Fitting a helical minibinder to a Psychrobacter head-tail connector protein

The site on this head-tail connector protein from Psychrobacter posed a mixed chemical problem. A largely nonpolar patch lay among acidic side chains, histidines and an arginine, so a binder had to cover greasy surface while accommodating charges of both signs. All structures and outcomes described here are a structural model's predictions, plausible but untested by experiment.

Target sequence: MAWVTLEEVKHHLRYDDDANDATLTMFIAAADSAINRYIDKDTPATGHDDIKVAALMLVGYFDDNRNVDNTAPTNGNYLPQPVVALLYPYRTPVVT

Starting binder: SAQAMINFRQRLLPYLQQVLARPEGSSLPDLKQFLMFARLALRMLDRLKEDNPGDERVQREAEELMREFREVEREFERIIREVEAAQ

Folding the sequences together gives this model.
Amino acid sequence: MAWVTLEEVKHHLRYDDDANDATLTMFIAAADSAINRYIDKDTPATGHDDIKVAALMLVGYFDDNRNVDNTAPTNGNYLPQPVVALLYPYRTPVVT
Amino acid sequence: SAQAMINFRQRLLPYLQQVLARPEGSSLPDLKQFLMFARLALRMLDRLKEDNPGDERVQREAEELMREFREVEREFERIIREVEAAQ
């Protein structure tokens, strides 16, 4: 599932040209993948805006960490703890 | 949107404040990550104010949250400097 568009990301990160579109598109794909692995697939529409906020923050995090020394993994398997705090309501706790 | 302010007030800000209450439980890389997220929240709140210039509730609530996140940012910066100086 895709949570944010390139235009939304460019708006929030204040990009006004196309020079970074390919990089931002890659970050969006990574953010969507990481989020979709974390949240329940049946997330109600009422949670959609919360998830978009988390996606925008995660893309912003990736964008700030382009340098190899500071780069978080962009493979879609990693969520920073602050992003988890935003998404926690949309993950069903494992109860056994 | 207004949902972002609700999330920041109810989830992100309390989480970061809880970390600041026990900073010794966080590694230096984690503290730096938390600082980055405080700064990201400030950028999003600033953008929200720009997108809603005639909405006094948004202006007031976003400003209040930004003051809290600036305090959090300042605290993380101080702790990081102290940890780095101790190395």

The binder met the site with two helices. Helix 1 ran past the target's D50, V53 and P82, while helix 2 stretched from the target's Y61 across M57 to H11 and R14. Each mutant was made from the current lead, initially the starting design, and compared with it. Changes always refer to the binder, and the residues named as their contacts belong to the target.

The first mutant was R47N+E63A. R47, on helix 2, had hydrogen-bonded to H11 but sat near the like charge of R14, while E63, on helix 3, had no steady target contact. Computed binding went up, and this became the current lead. The binder's N47 hydrogen-bonded to R14 and the backbone of H12, and its D51 gained a salt bridge to R14 as its D46 lost one. Relief of charge repulsion may have helped, though neither change was tested alone.

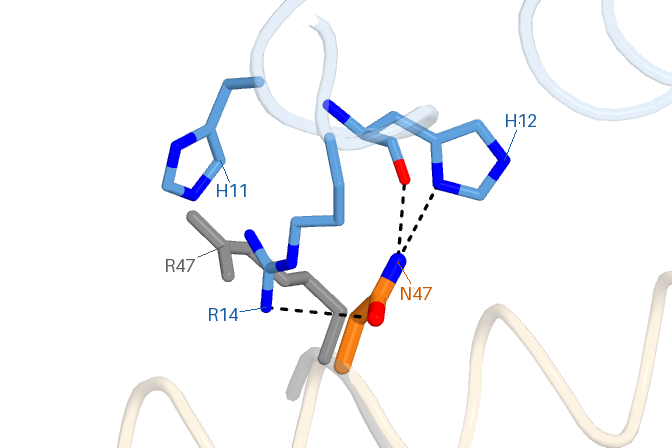
R47N is shown with the target's H11, H12 and R14, with the old side chain in gray, the new one in orange and target residues in blue. Dashes in these pictures mark polar contacts in a single prediction; the discussion ignores those that don't recur across predictions.

L12W enlarged a helix 1 leucine that had rested against P82. The change was predicted to be very harmful. The model could not place the binder with confidence, perhaps because the indole ring was too bulky for that space.

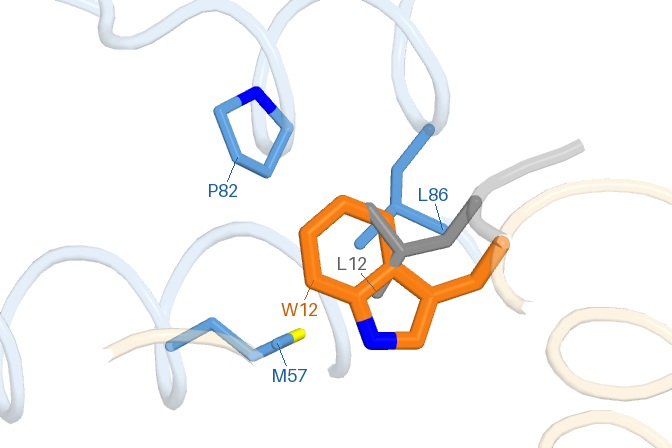
L12W is shown with the target's M57, P82 and L86.

L12K+M44F altered the same leucine along with a helix 2 methionine that had touched H12, V53, L56 and M57. Computed binding fell sharply, and no reliable pose emerged. A charge beside the nonpolar P82 could have been costly, but this pair alone could not separate that from the effect of the new ring.

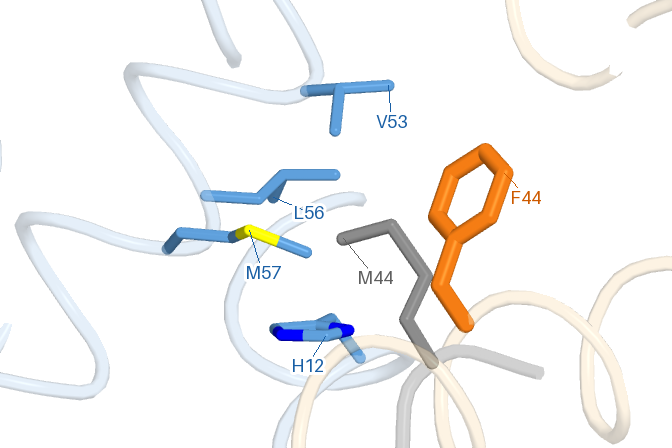
M44F is shown with the target's H12, V53, L56 and M57.

Y15T replaced a helix 1 tyrosine that had lain across Q81, P82 and A85. It was predicted to diminish binding greatly. The binder's placement became uncertain, and a short, branched threonine probably could not cover the same surface.

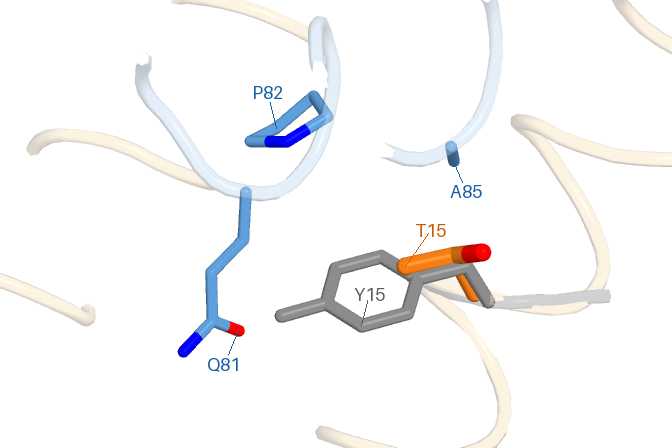
Y15T is shown with the target's Q81, P82 and A85.

Q3N+F37W changed both helices. Q3 had hydrogen-bonded to D50, and F37 had nestled among M57, Y61, P80, P82 and V83. Computed binding dropped steeply. With no dependable complex to inspect, either a shortened reach toward D50 or crowding around the larger ring remained a possible cause.

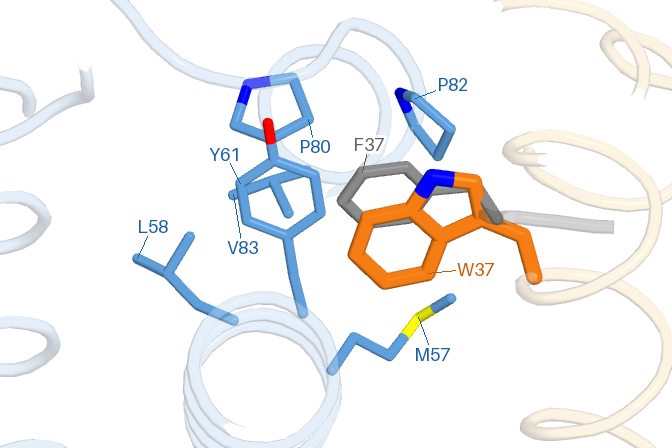
F37W is shown with the target's M57, L58, Y61, P80, P82 and V83.

N7A+N47R trimmed a helix 1 asparagine that had only grazed D50 and L86, and restored arginine where N47 had hydrogen-bonded to H12 and R14. The pair was predicted to be harmless but no improvement, so the current lead stayed. A7 touched D50, and R47 bonded to the backbone of H11, again close to R14. The binder's Q3 traded its bond to D50 for bonds to the target backbone at G47 and D49. Either that compensated, or the repulsion at position 47 mattered less than the first mutant suggested.

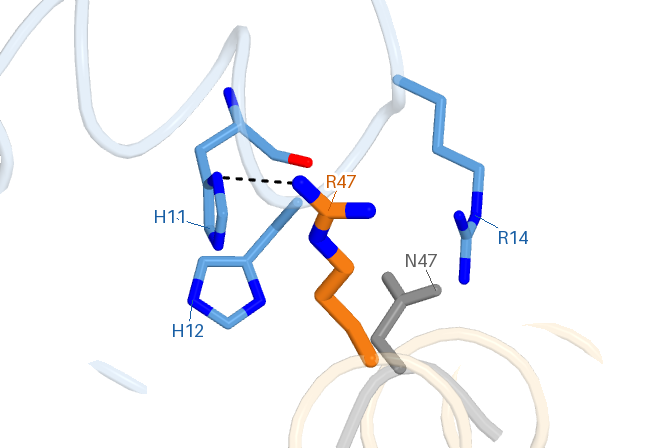
N47R is shown with the target's H11, H12 and R14.

F37W+N47D combined tryptophan in place of the phenylalanine between M57 and P82 with an acid in place of the asparagine bonded to H12 and R14. The combination was predicted to be severely harmful and gave no trustworthy pose. Aspartate might have complemented R14, so suspicion fell on the tryptophan, now shared by two unfavorable mutants.

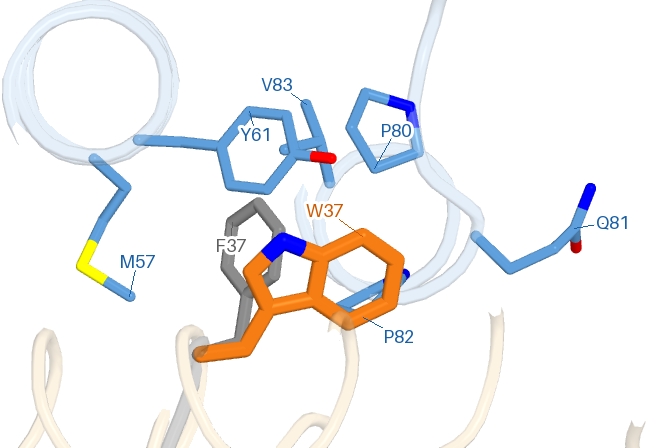
F37W is shown with the target's M57, Y61, P80, Q81, P82 and V83, with the mutant laid onto the earlier design's pose.

Q3E swapped the amide that had hydrogen-bonded to D50 for a carboxylate of similar size. Computed binding went down. E3 touched D49 and sat near the negative charges of both D49 and D50, so repulsion had probably replaced a favorable bond.

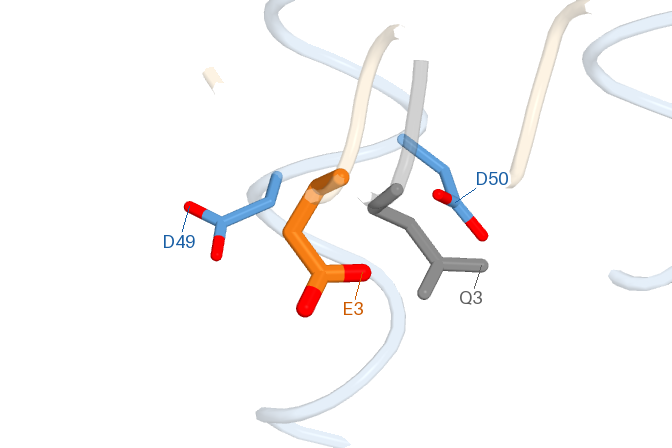
Q3E is shown with the target's D49 and D50.

Q33K+M44R put two positive charges on helix 2. Q33 had hydrogen-bonded to Y61 and Y78 and touched P80, while M44 had covered the patch around V53 and M57. Together they were predicted to diminish binding heavily. The binder shifted, with K33 forming a salt bridge to D64 and R44 forming one to D49, near the like charge of K52. These bridges apparently did not repay the lost hydrogen bonds and nonpolar contact, though the cost could not be divided between the changes.

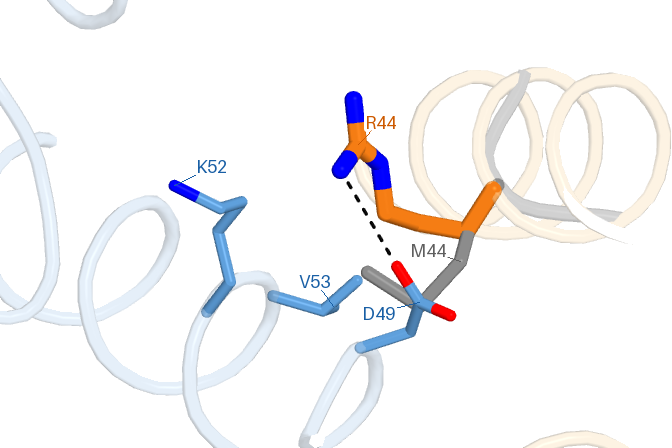
M44R is shown with the target's D49, K52 and V53, with the old binder laid onto the new pose.

M44F was then made alone, replacing the methionine that touched H12, V53, L56 and M57. Computed binding stayed about level, and the change was not kept. F44 retained contact with H12 and V53 but not L56 or M57. Another hydrophobic side chain thus seemed acceptable here, which pointed to L12K as the main problem in the earlier pair.

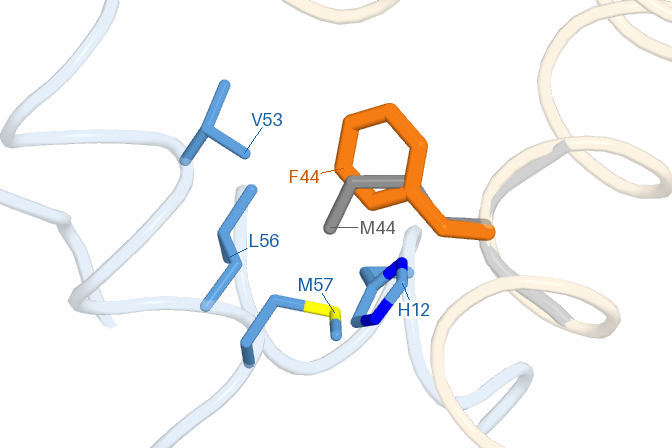
M44F on its own is shown with the target's H12, V53, L56 and M57.

R11K+A41V replaced a helix 1 arginine that had leaned on P89 and a helix 2 alanine at the fringe of M57. Computed binding went far down, and the model found no convincing arrangement. Valine may have crowded a tight space, or lysine may have fitted less well against P89, but the sparse original contacts did not explain so large a loss.

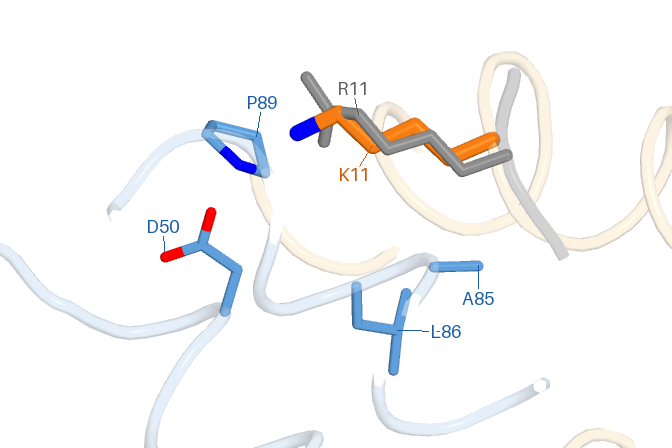
R11K is shown with the target's D50, A85, L86 and P89.

M36Y+D51Y introduced two tyrosines on helix 2. M36 had touched Y61, D64 and N65, and D51 had made a hydrogen bond to H11 and a salt bridge to R14. This mutant was predicted to be strongly harmful. Y36 bonded to the backbone of G60, while Y51 merely rested against H11. The binder's L40 also lost Y61, and its Q3 lost D50. Giving up the polar bonds at position 51 plausibly contributed, although either ring could have disturbed the fit.

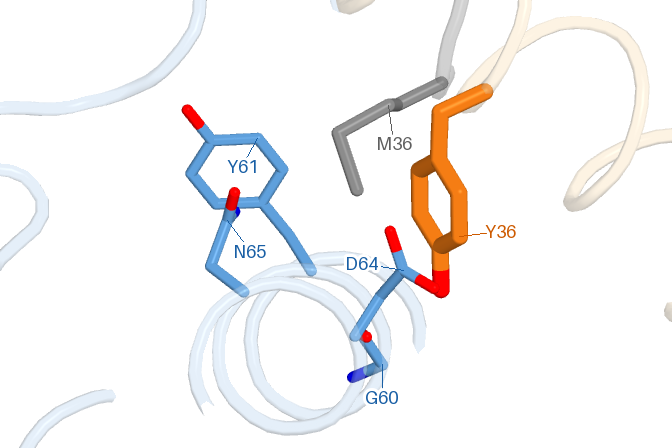
M36Y is shown with the target's G60, Y61, D64 and N65.

D51E lengthened the acid that had engaged H11 and R14 by one methylene group. It was predicted to diminish binding. E51 kept a hydrogen bond to H11 but lost the salt bridge to R14, which the binder's D46 picked up, and the binder's N47 no longer lay snugly against that arginine. Length seemed to matter here as well as charge.

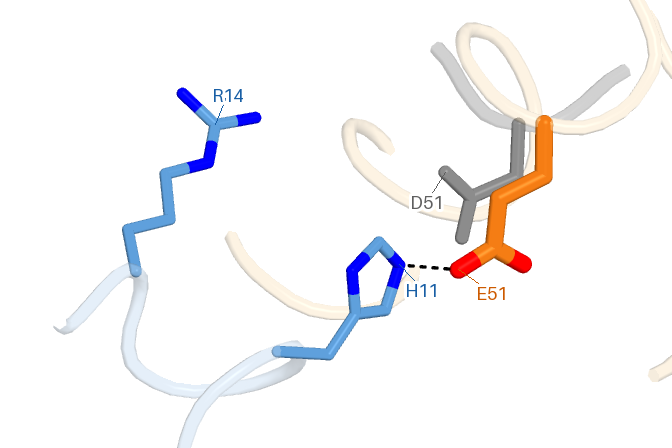
D51E is shown with the target's H11 and R14.

A4S+N47S put serines in place of a helix 1 alanine that had touched V53 and the asparagine that had bonded to H12 and R14. Computed binding went down a long way. Both serines made only marginal contact, and the binder also lost the bridge from its D51 to R14 and the bond from its Q33 to Y78. A hydroxyl may have suited V53 poorly, and S47 may have been too short to support the polar network, but neither was isolated.

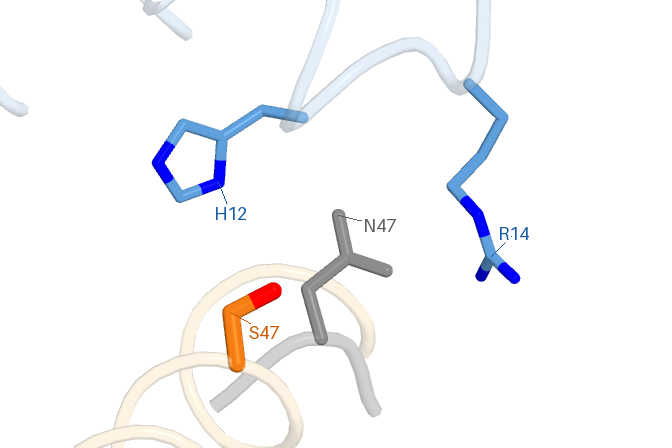
N47S is shown with the target's H12 and R14.

Y15P returned to the tyrosine that covered Q81, P82 and A85. The change was predicted to be highly harmful, and the binder could not be reliably positioned. Like threonine, proline removed the broad ring, and it may also have distorted helix 1, since it lacks a backbone amide hydrogen.

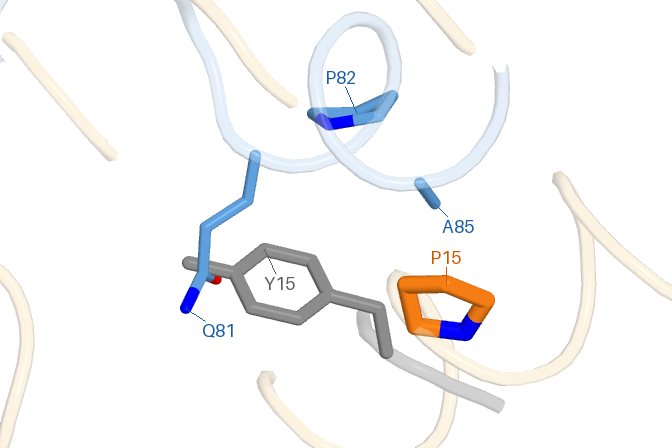
Y15P is shown with the target's Q81, P82 and A85.

F37W was next made by itself, enlarging the ring surrounded by M57, Y61, P80, P82 and V83. Computed binding plunged, again without a credible pose. The pocket probably had room for phenylalanine but not tryptophan. This change sufficed to explain both earlier mutants that carried it, leaving the effects of Q3N and N47D unknown.

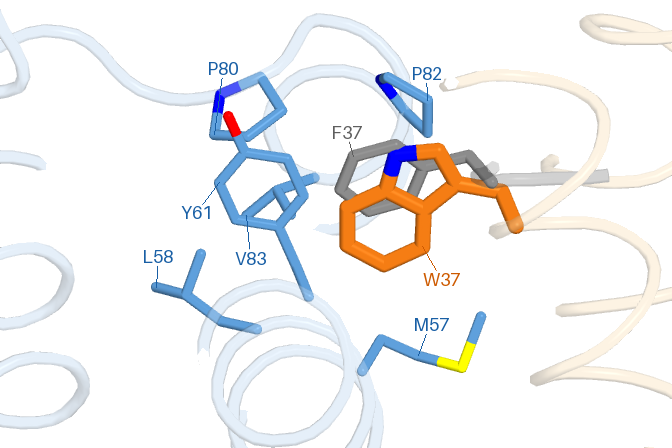
F37W on its own is shown with the target's M57, L58, Y61, P80, P82 and V83.

Q3R placed a positive charge where glutamine had hydrogen-bonded to D50. It was predicted to boost binding, and this mutant became the current lead. R3 formed a salt bridge with D50 and lay against D49, while the binder's N7 regained contact with D50. Together with Q3E, this suggested that charge complementarity governed the position.

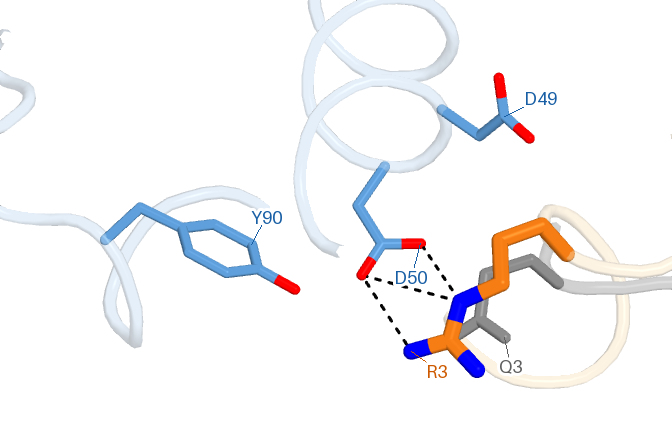
Q3R is shown with the target's D49, D50 and Y90.

G25L changed a loop glycine that had no lasting contact with the target. It was predicted to be harmless, with no clear gain, and was not kept. The leucine made no steady contact either, presumably because the loop lay away from the interface.

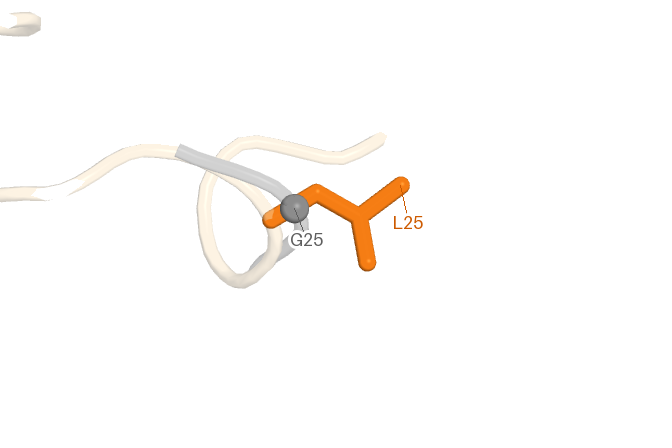
G25L is shown with no target residue close enough to be drawn.

The best design overall carried Q3R+R47N+E63A. Its computed binding was far above that of the starting design, and its interface was modelled with confidence.

Final binder: SARAMINFRQRLLPYLQQVLARPEGSSLPDLKQFLMFARLALRMLDNLKEDNPGDERVQREAAELMREFREVEREFERIIREVEAAQ

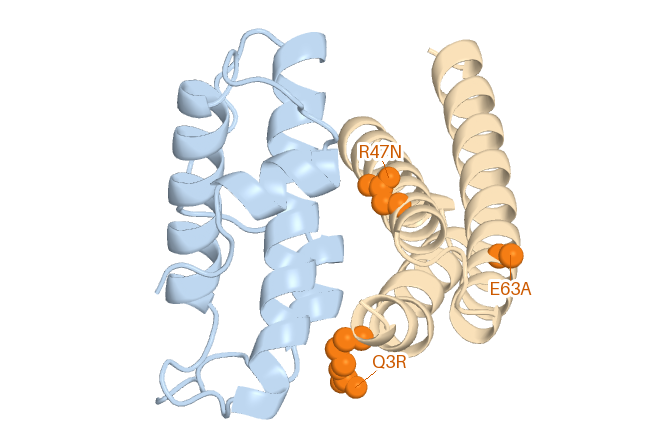
The whole final complex is shown with the target in pale blue, the binder in pale orange and the side chains that differ from the start as orange spheres.

The predictions favored a closely fitted hydrophobic center. On the binder, that meant phenylalanine at 37 for the pocket between the target's M57, Y61 and P82, leucine at 12 against P82, and tyrosine at 15 over Q81, P82 and A85. Position 44 accepted methionine or phenylalanine beside V53. The binder's F8, F34 and L40 also lined this center, and its R43 and E50 bridged to D64 and R14, but none of these was varied.

At the rim, the predictions favored matched charges, with arginine at binder position 3 for the target's D49 and D50, and the short acid aspartate at 51 for H11 and R14. Asparagine at 47 fitted beside H12 and R14, though its advantage over arginine remained uncertain. They argued against tryptophan at 12 or 37, threonine or proline at 15, and glutamate at 3 or 51. More tentatively, since the evidence came from paired changes, they discouraged positive charges at 12 and 44, where the binder faced nonpolar surface.